# Designing a minibinder against a phosphopantetheinyl transferase domain: edits and their predicted effects

The target is a 4'-phosphopantetheinyl transferase domain-containing protein from Pseudomonadota. Enzymes of this family transfer the phosphopantetheine arm of coenzyme A onto carrier proteins. The binder is a 65-residue helical minibinder. Every structure and every outcome below was computed by a structure prediction model; nothing was measured in an assay.

Target sequence: MKLNNDLKLWLNHNPQQDNKKAKIYSDGILHQLLSDACPESAPFKIKRNQNGKPYTEAAIYFSYSHSRRAYLYGLSKHGAIGLDIENTNKPRDFMALSQRYFHVDERQQMQDLQPQDRRLFFYRLWTRKEAWCKLSGGVLWYYLGRSVLADQVQTENQHTVYLNDLTDIKGFAAAMATHFIADRCPINVIK

Starting binder sequence: SKEDERMRELIELLAIWAAIVFPNADDDDRDLAKQLYNYLEQLAKAHPKFKPALKALMREVKKYI

In silico complex, binder last:
């Protein structure tokens, strides 16, 4: 597998404070990344499936996600990817959500943790579930009950999903989901 | 029917989700609210019997979009 040519990840700290300006800025970054990866296919038309997953008809797969001003992008020539990033300081009722919607083994582990450890574990599970949902272009609420404790999981059709925690993003949890092995993919910071 | 009971359970599950998540929502949760709204809209089209309940939940979720 050629990580440098076939799969690339970027992180940008979006400077725009206004939500509309932030979206225009992030769209510009996405189009620049696509144009650099596949200049012969520019300009790109971004389409969406029935559940809102963006894609292009060019021979390139992508995913992006943001939380606060942290914007995560991924491009892959190898196959589909799903990305998610979440601010871990965001308040949530972690026990109410996990005990109602998460897989039984995940609920047990949440219960076994000391309260101060539950927030980060919740976001690790949450970002993995979101990434898996995005990989599939699916409906989030169908993914909450699927266990993401293992780094490899199976779809209903027995296809393997590889779940990778994207560490070293201070203040955030992030994950990537793929149908191919993609561990140790570095994240390039865009200024 | 059995299908009706599954639909009532799903609507309740989605309503509880919204009640837990959205009172503490921030700008990042806007996309999540849009996703739930779109899903509810698809369900309402597919299940006309439950359209009044689904539309009521859609109005609540729309406050966060």

The site on the target has two characters. One part is greasy and aromatic: A96, L97, Y101, W126, W141 and L144. The other is basic: R68, K90, R92 and R100. In the starting model, the binder's helix 1 laid L14, W17, I20 and V21 against the greasy part. Its helix 2 added L32, Q35, L36 and Y39 around the target's W141, while the acidic run D26 to D29, at the start of that helix, faced the basic part and its neighbors.

Each variant below was made from the incumbent, meaning the best design so far, and compared with it.

## L36->E

L36 sits midway along the binder's helix 2, where its side chain rested against the target's W141. The edit swapped that greasy side chain for an acidic one.

After L36->E, the binder was predicted to hold on to the target far more loosely than the incumbent did, so L36 stayed. The model did not settle on a reliable placement for the variant, so no new contacts can be read from it. A likely reason is that a charged glutamate is a poor partner for the broad, mostly nonpolar face of a tryptophan.

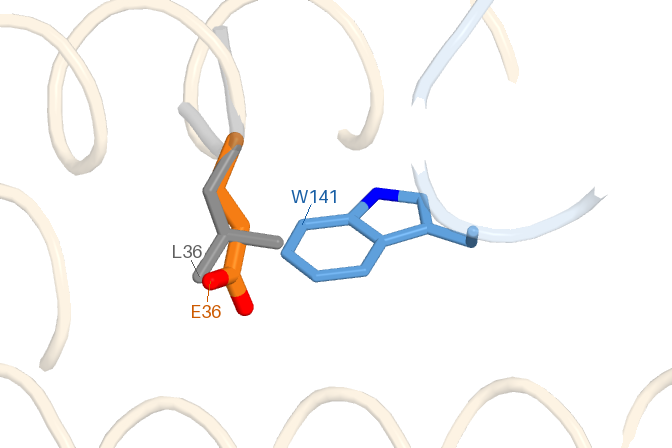
Close-up of L36->E with the target's W141; the old side chain is gray, the new one orange and the target blue. These views use one predicted model apiece and draw its polar contacts as dashes; the text goes by what most predictions agree on, which may be fewer bonds.

## L32->W

L32 lies one turn earlier on the same helix, and it also touched the target's W141. Here the edit kept the hydrophobic character but added a lot of bulk.

Set against the incumbent, the L32->W variant was predicted to be a far weaker binder of the target, and L32 was kept. The new tryptophan left W141 and lay against the target's R92 and W126 instead. Probably the larger side chain did not fit the space leucine had used, though the contacts alone don't prove it.

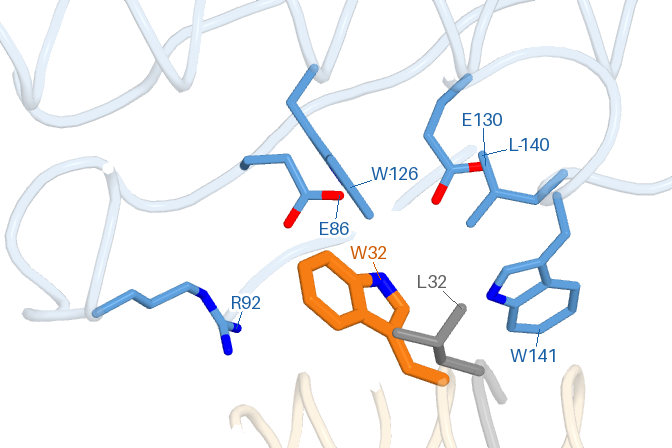
Close-up of L32->W with the target's E86, R92, W126, E130, L140 and W141.

## V21->I

V21 is near the end of the binder's helix 1, where it touched the target's L97. Isoleucine is the same kind of side chain with one more carbon.

Predicted affinity of the binder for the target following V21->I, with the incumbent as reference, was about maintained. The variant was not carried forward. I21 kept the contact with L97 and added one with the target's R92. The two side chains are so alike in shape and greasiness that a small difference is unsurprising.

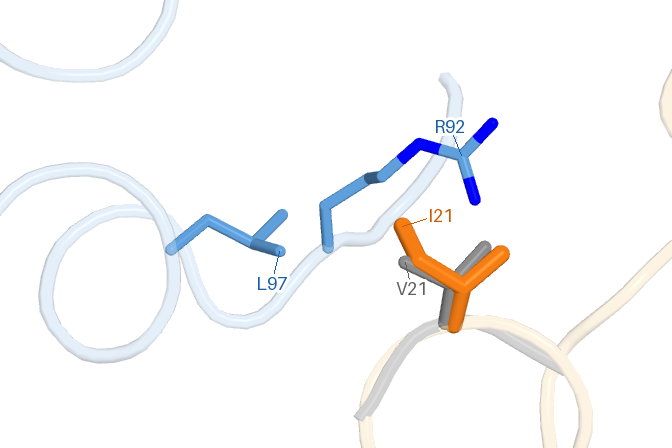
Close-up of V21->I with the target's R92 and L97.

## D26->Q

D26 is in the loop between the binder's helices, and it formed a salt bridge with the target's K90. Glutamine is polar but carries no charge.

The predicted effect of D26->Q was unfavorable for binding, and D26 stayed. Q26 still lay against K90, but without a salt bridge. Nearby, the binder's D28 picked up a salt bridge with K90, while D27 lost its hydrogen bond to the target's N19. The likely cost is the lost negative charge beside a lysine, which the new D28 contact did not make up for.

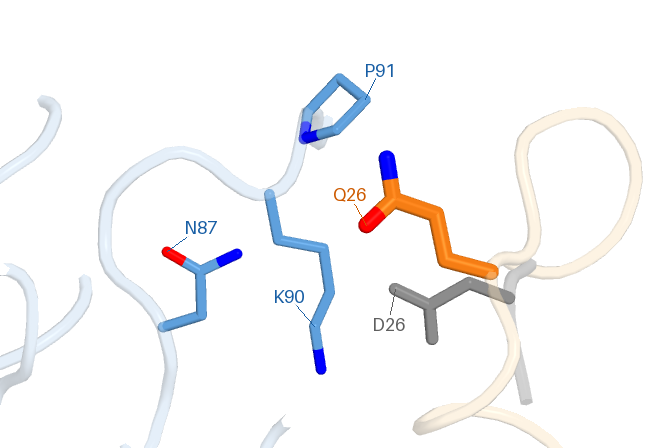
Close-up of D26->Q with the target's N87, K90 and P91.

## D29->H

D29, in the first turn of the binder's helix 2, formed salt bridges with two target residues, K90 and R92. The edit put a histidine there.

After D29->H, the binder was predicted to hold on to the target far more loosely than the incumbent did, so the aspartate remained. No trustworthy pose came out of the prediction, so H29 can't be assigned any contacts. Histidine is neutral or positive, never negative, so it cannot replace an aspartate that pairs with a lysine and an arginine.

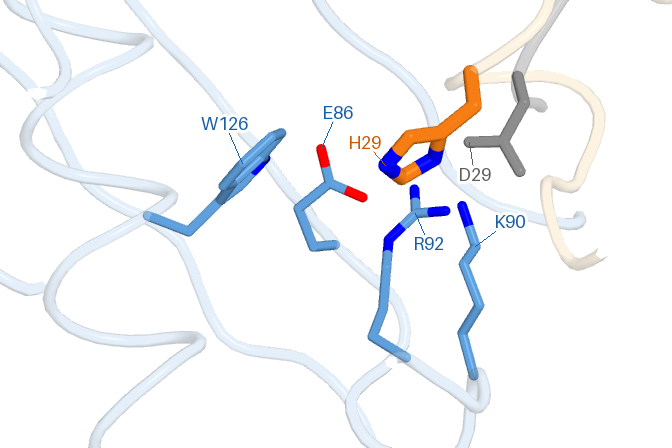
Close-up of D29->H, with the variant laid onto the earlier design's pose, and the target's E86, K90, R92 and W126.

## L13->F

L13 is in the middle of the binder's helix 1. Its backbone made a hydrogen bond to the target's Y101, and its side chain lay against the same tyrosine. The edit offered a larger, aromatic side chain.

Set against the incumbent, the L13->F variant was predicted to be a roughly equivalent binder of the target, and L13 stayed in place. F13 kept both contacts with Y101 and reached W141 as well. The extra aromatic contact brought no clear predicted gain, which suggests that more greasy surface is not what this position lacks.

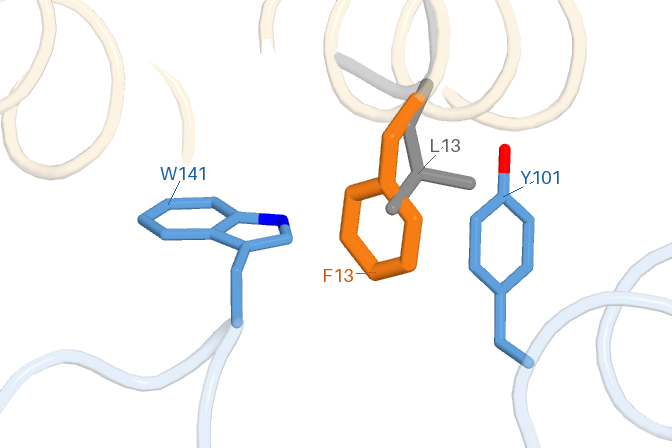
Close-up of L13->F with the target's Y101 and W141.

## D28->K

D28, in the first turn of helix 2, used its side chain to hydrogen-bond with the target's S67 and with the backbone of R68. The edit reversed its charge.

Predicted affinity of the binder for the target following D28->K, with the incumbent as reference, decreased, and D28 was retained. K28 found a whole new set of partners: salt bridges with the target's D84 and E86, and hydrogen bonds to S65 and to the backbones of H66 and I85. Those contacts look good on paper, yet they did not compensate. Perhaps a positive charge is a poor addition next to the target's basic residues.

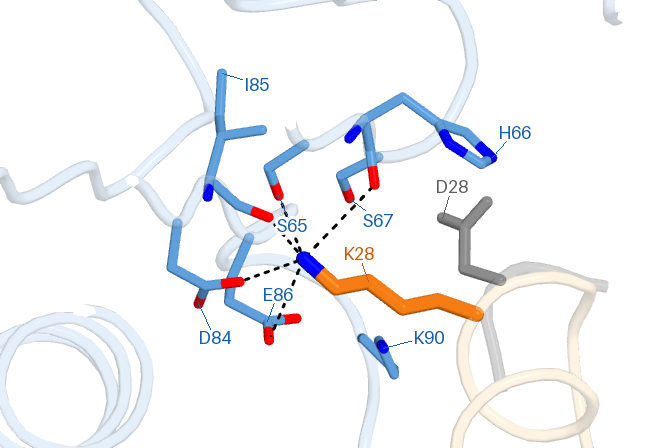
Close-up of D28->K with the target's S65, H66, S67, D84, I85, E86 and K90.

## D26->E

This edit returned to D26, the loop residue paired with the target's K90. Unlike glutamine, glutamate keeps the negative charge and only lengthens the side chain.

The predicted effect of D26->E was about neutral for binding, so the aspartate was kept. E26 made its salt bridge with the target's R68 while still lying against K90, and the binder's D28 gained a salt bridge with K90. Taken with the glutamine result, this suggests that the charge matters more here than the exact length.

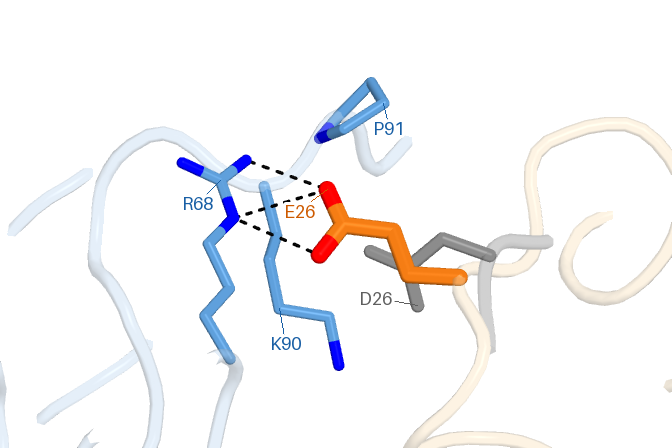
Close-up of D26->E with the target's R68, K90 and P91.

## I20->W

I20 is in the last part of the binder's helix 1, where it touched the target's A96 and L97. The edit replaced it with the bulkiest natural side chain.

After I20->W, the binder was predicted to hold on to the target far more loosely than the incumbent did, and I20 stayed. The prediction gave no dependable pose, so W20's contacts are unknown. Size is the likeliest problem: a tryptophan needs much more room than an isoleucine resting on an alanine and a leucine.

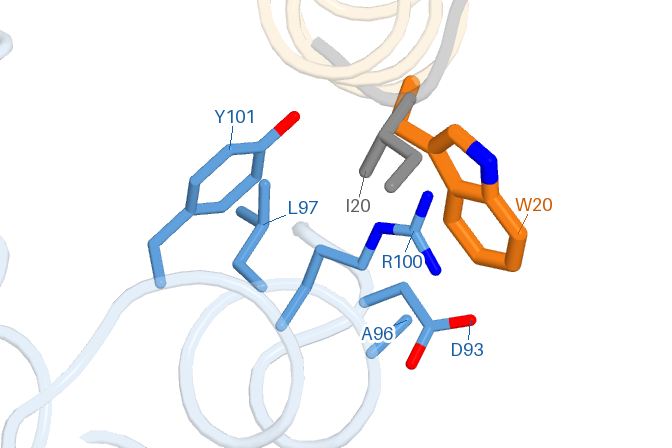
Close-up of I20->W with the target's D93, A96, L97, R100 and Y101.

## L13->S

Position 13 came up again, this time with a small polar side chain in place of the leucine that lay against the target's Y101.

Set against the incumbent, the L13->S variant was predicted to be a stronger binder of the target, and it became the new incumbent. S13 kept the backbone hydrogen bond to Y101 but lost the side-chain contact. The contacts therefore don't explain the gain. One possibility is that this spot is exposed enough to water for a polar side chain to suit it better.

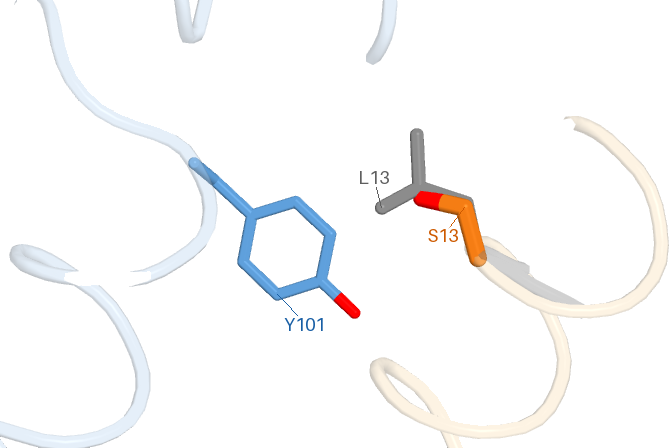
Close-up of L13->S with the target's Y101.

## P23->K

Built on the design carrying S13, this edit changed P23, a residue in the loop between the helices with no steady target contact of its own.

Predicted affinity of the binder for the target following P23->K, with the incumbent as reference, increased, so K23 joined S13 in the incumbent. K23 touched nothing on the target either, but its surroundings shifted. The binder's V21 gained a backbone hydrogen bond to the target's R92, and D28 gained a salt bridge with R68, while L32 lost its contact with W141. Losing a rigid proline may have let the loop settle differently, but that is only an inference.

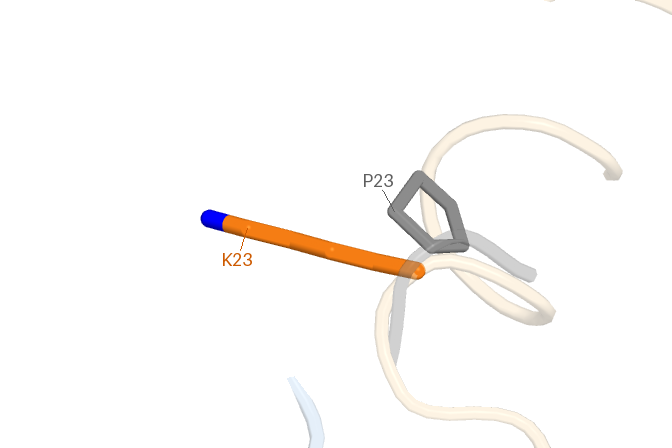
Close-up of P23->K; no target residue is close enough to be drawn.

## M7->I

M7 is in the early part of the binder's helix 1 and had no steady contact with the target. The edit traded one hydrophobic side chain for another.

The predicted effect of M7->I was about neutral for binding, and M7 remained. I7 made no steady contact either. A similar side chain away from the interface gives little reason to expect a change.

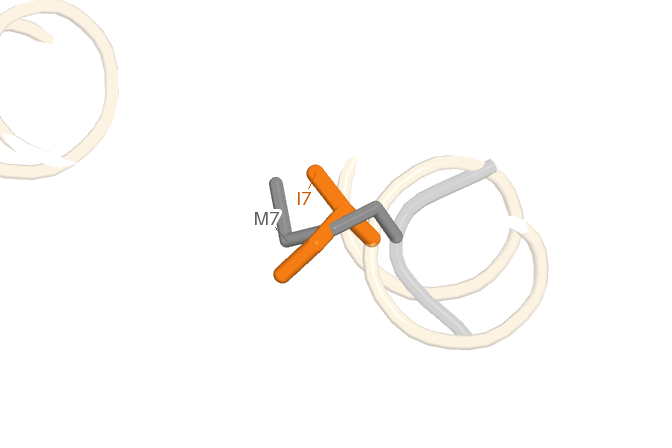
Close-up of M7->I; no target residue is close enough to be drawn.

## I65->V

I65 is the binder's last residue, and it too lacked a steady target contact. Valine is one carbon smaller.

After I65->V, the binder was predicted to hold on to the target about as tightly as the incumbent did, so I65 was kept. V65 was equally uninvolved with the target, in keeping with a small change outside the interface.

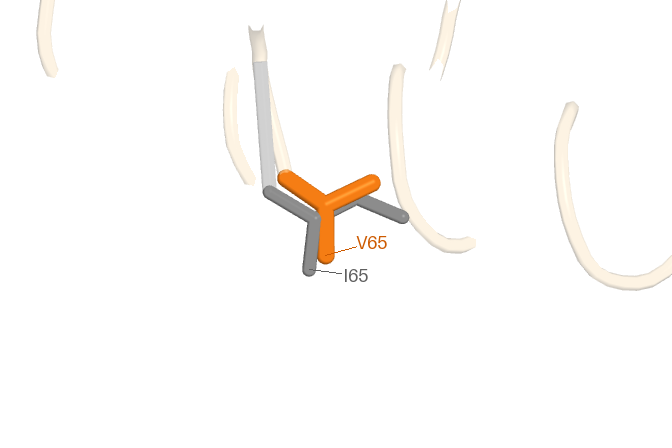
Close-up of I65->V; no target residue is close enough to be drawn.

## S13->K

The incumbent's S13 touched the target only through its backbone hydrogen bond to Y101. The edit tried a long, positively charged side chain there.

Set against the incumbent, the S13->K variant was predicted to be a roughly equivalent binder of the target, and S13 stayed. K13 kept the backbone hydrogen bond and brought back a side-chain contact with Y101. That contact added no clear benefit, while the position evidently accepted a second polar side chain.

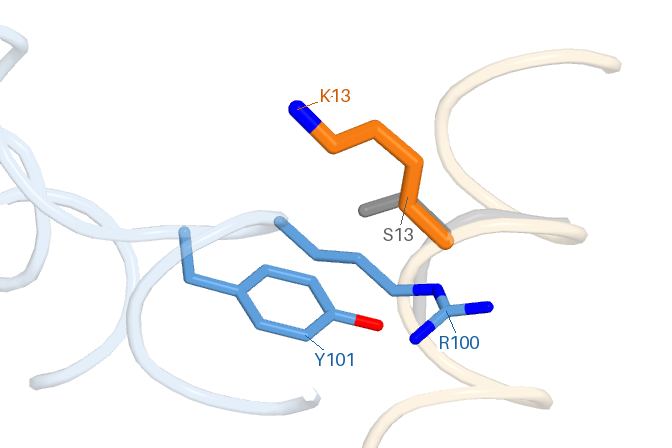
Close-up of S13->K with the target's R100 and Y101.

## A19->R

A19 is in the binder's helix 1, between interface residues W17 and I20, but made no steady target contact itself. The edit added length and a positive charge.

Predicted affinity of the binder for the target following A19->R, with the incumbent as reference, was about maintained, and A19 was retained. R19 also made no steady contact, so the new charge apparently had little to act on.

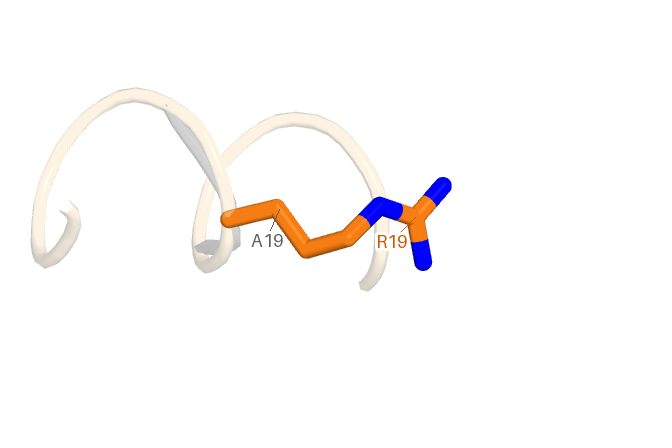
Close-up of A19->R; no target residue is close enough to be drawn.

## R30->W

R30, early in the binder's helix 2, had only a marginal contact with the target's N19. The edit replaced a charged side chain with a large aromatic one.

The predicted effect of R30->W was about neutral for binding, so R30 stayed. W30 made no steady target contact, and losing such a slight touch would not be expected to cost much.

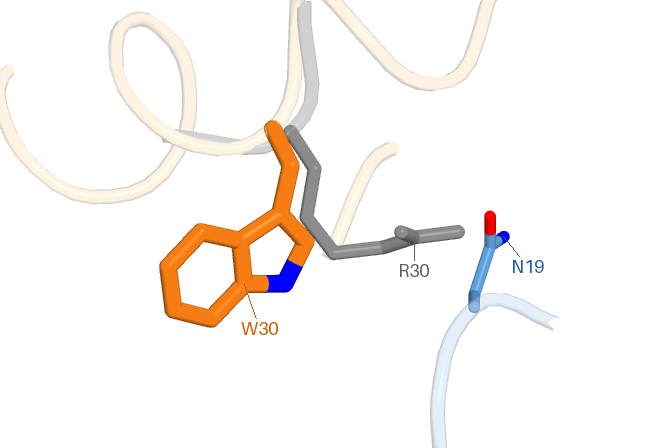
Close-up of R30->W with the target's N19.

## The best design

The overall best is the starting binder with L13->S/P23->K, predicted to bind better than the start.

Final binder sequence: SKEDERMRELIESLAIWAAIVFKNADDDDRDLAKQLYNYLEQLAKAHPKFKPALKALMREVKKYI

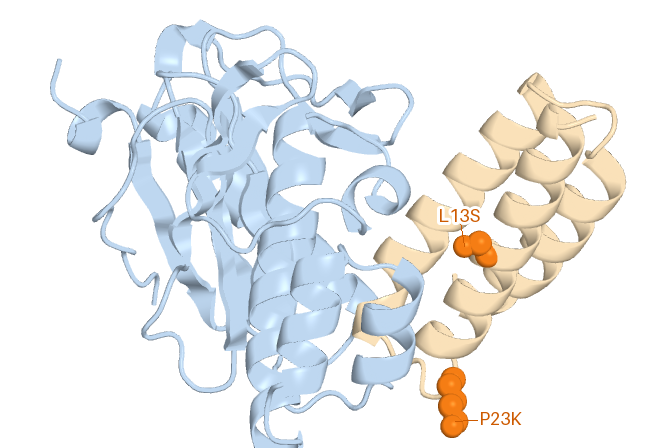
The whole final complex, with the target pale blue, the binder pale orange, and the side chains that differ from the start shown as orange spheres.

## What this target wants from a binder

The predictions favor a greasy core of moderate size. On helix 1, I20 should stay medium-sized against A96 and L97, since tryptophan fared far worse; at V21, valine and isoleucine did about equally well. On helix 2, L36 should stay hydrophobic against W141, judging by the glutamate result. L32 did not tolerate tryptophan, though its own contact with W141 seems dispensable, as the best design lacks it. W17 and Y39 make many contacts in the model but were never varied, so their importance is presumed.

Opposite K90, R92 and R68, the predictions favor acids. Position 26 wants a negative charge, with aspartate and glutamate about equal. D28 and D29 are best left alone: lysine at 28 and histidine at 29 both did worse, even though the lysine found new partners.

Position 13 favored serine over leucine, and lysine matched serine, so a polar side chain looks suitable while the backbone keeps its bond to Y101. The gain from lysine at 23 is less well explained and may not carry over to other binders. Above all, the predictions advise against oversized side chains in the core, against losing negative charge beside the basic patch, and against judging an edit by its number of contacts.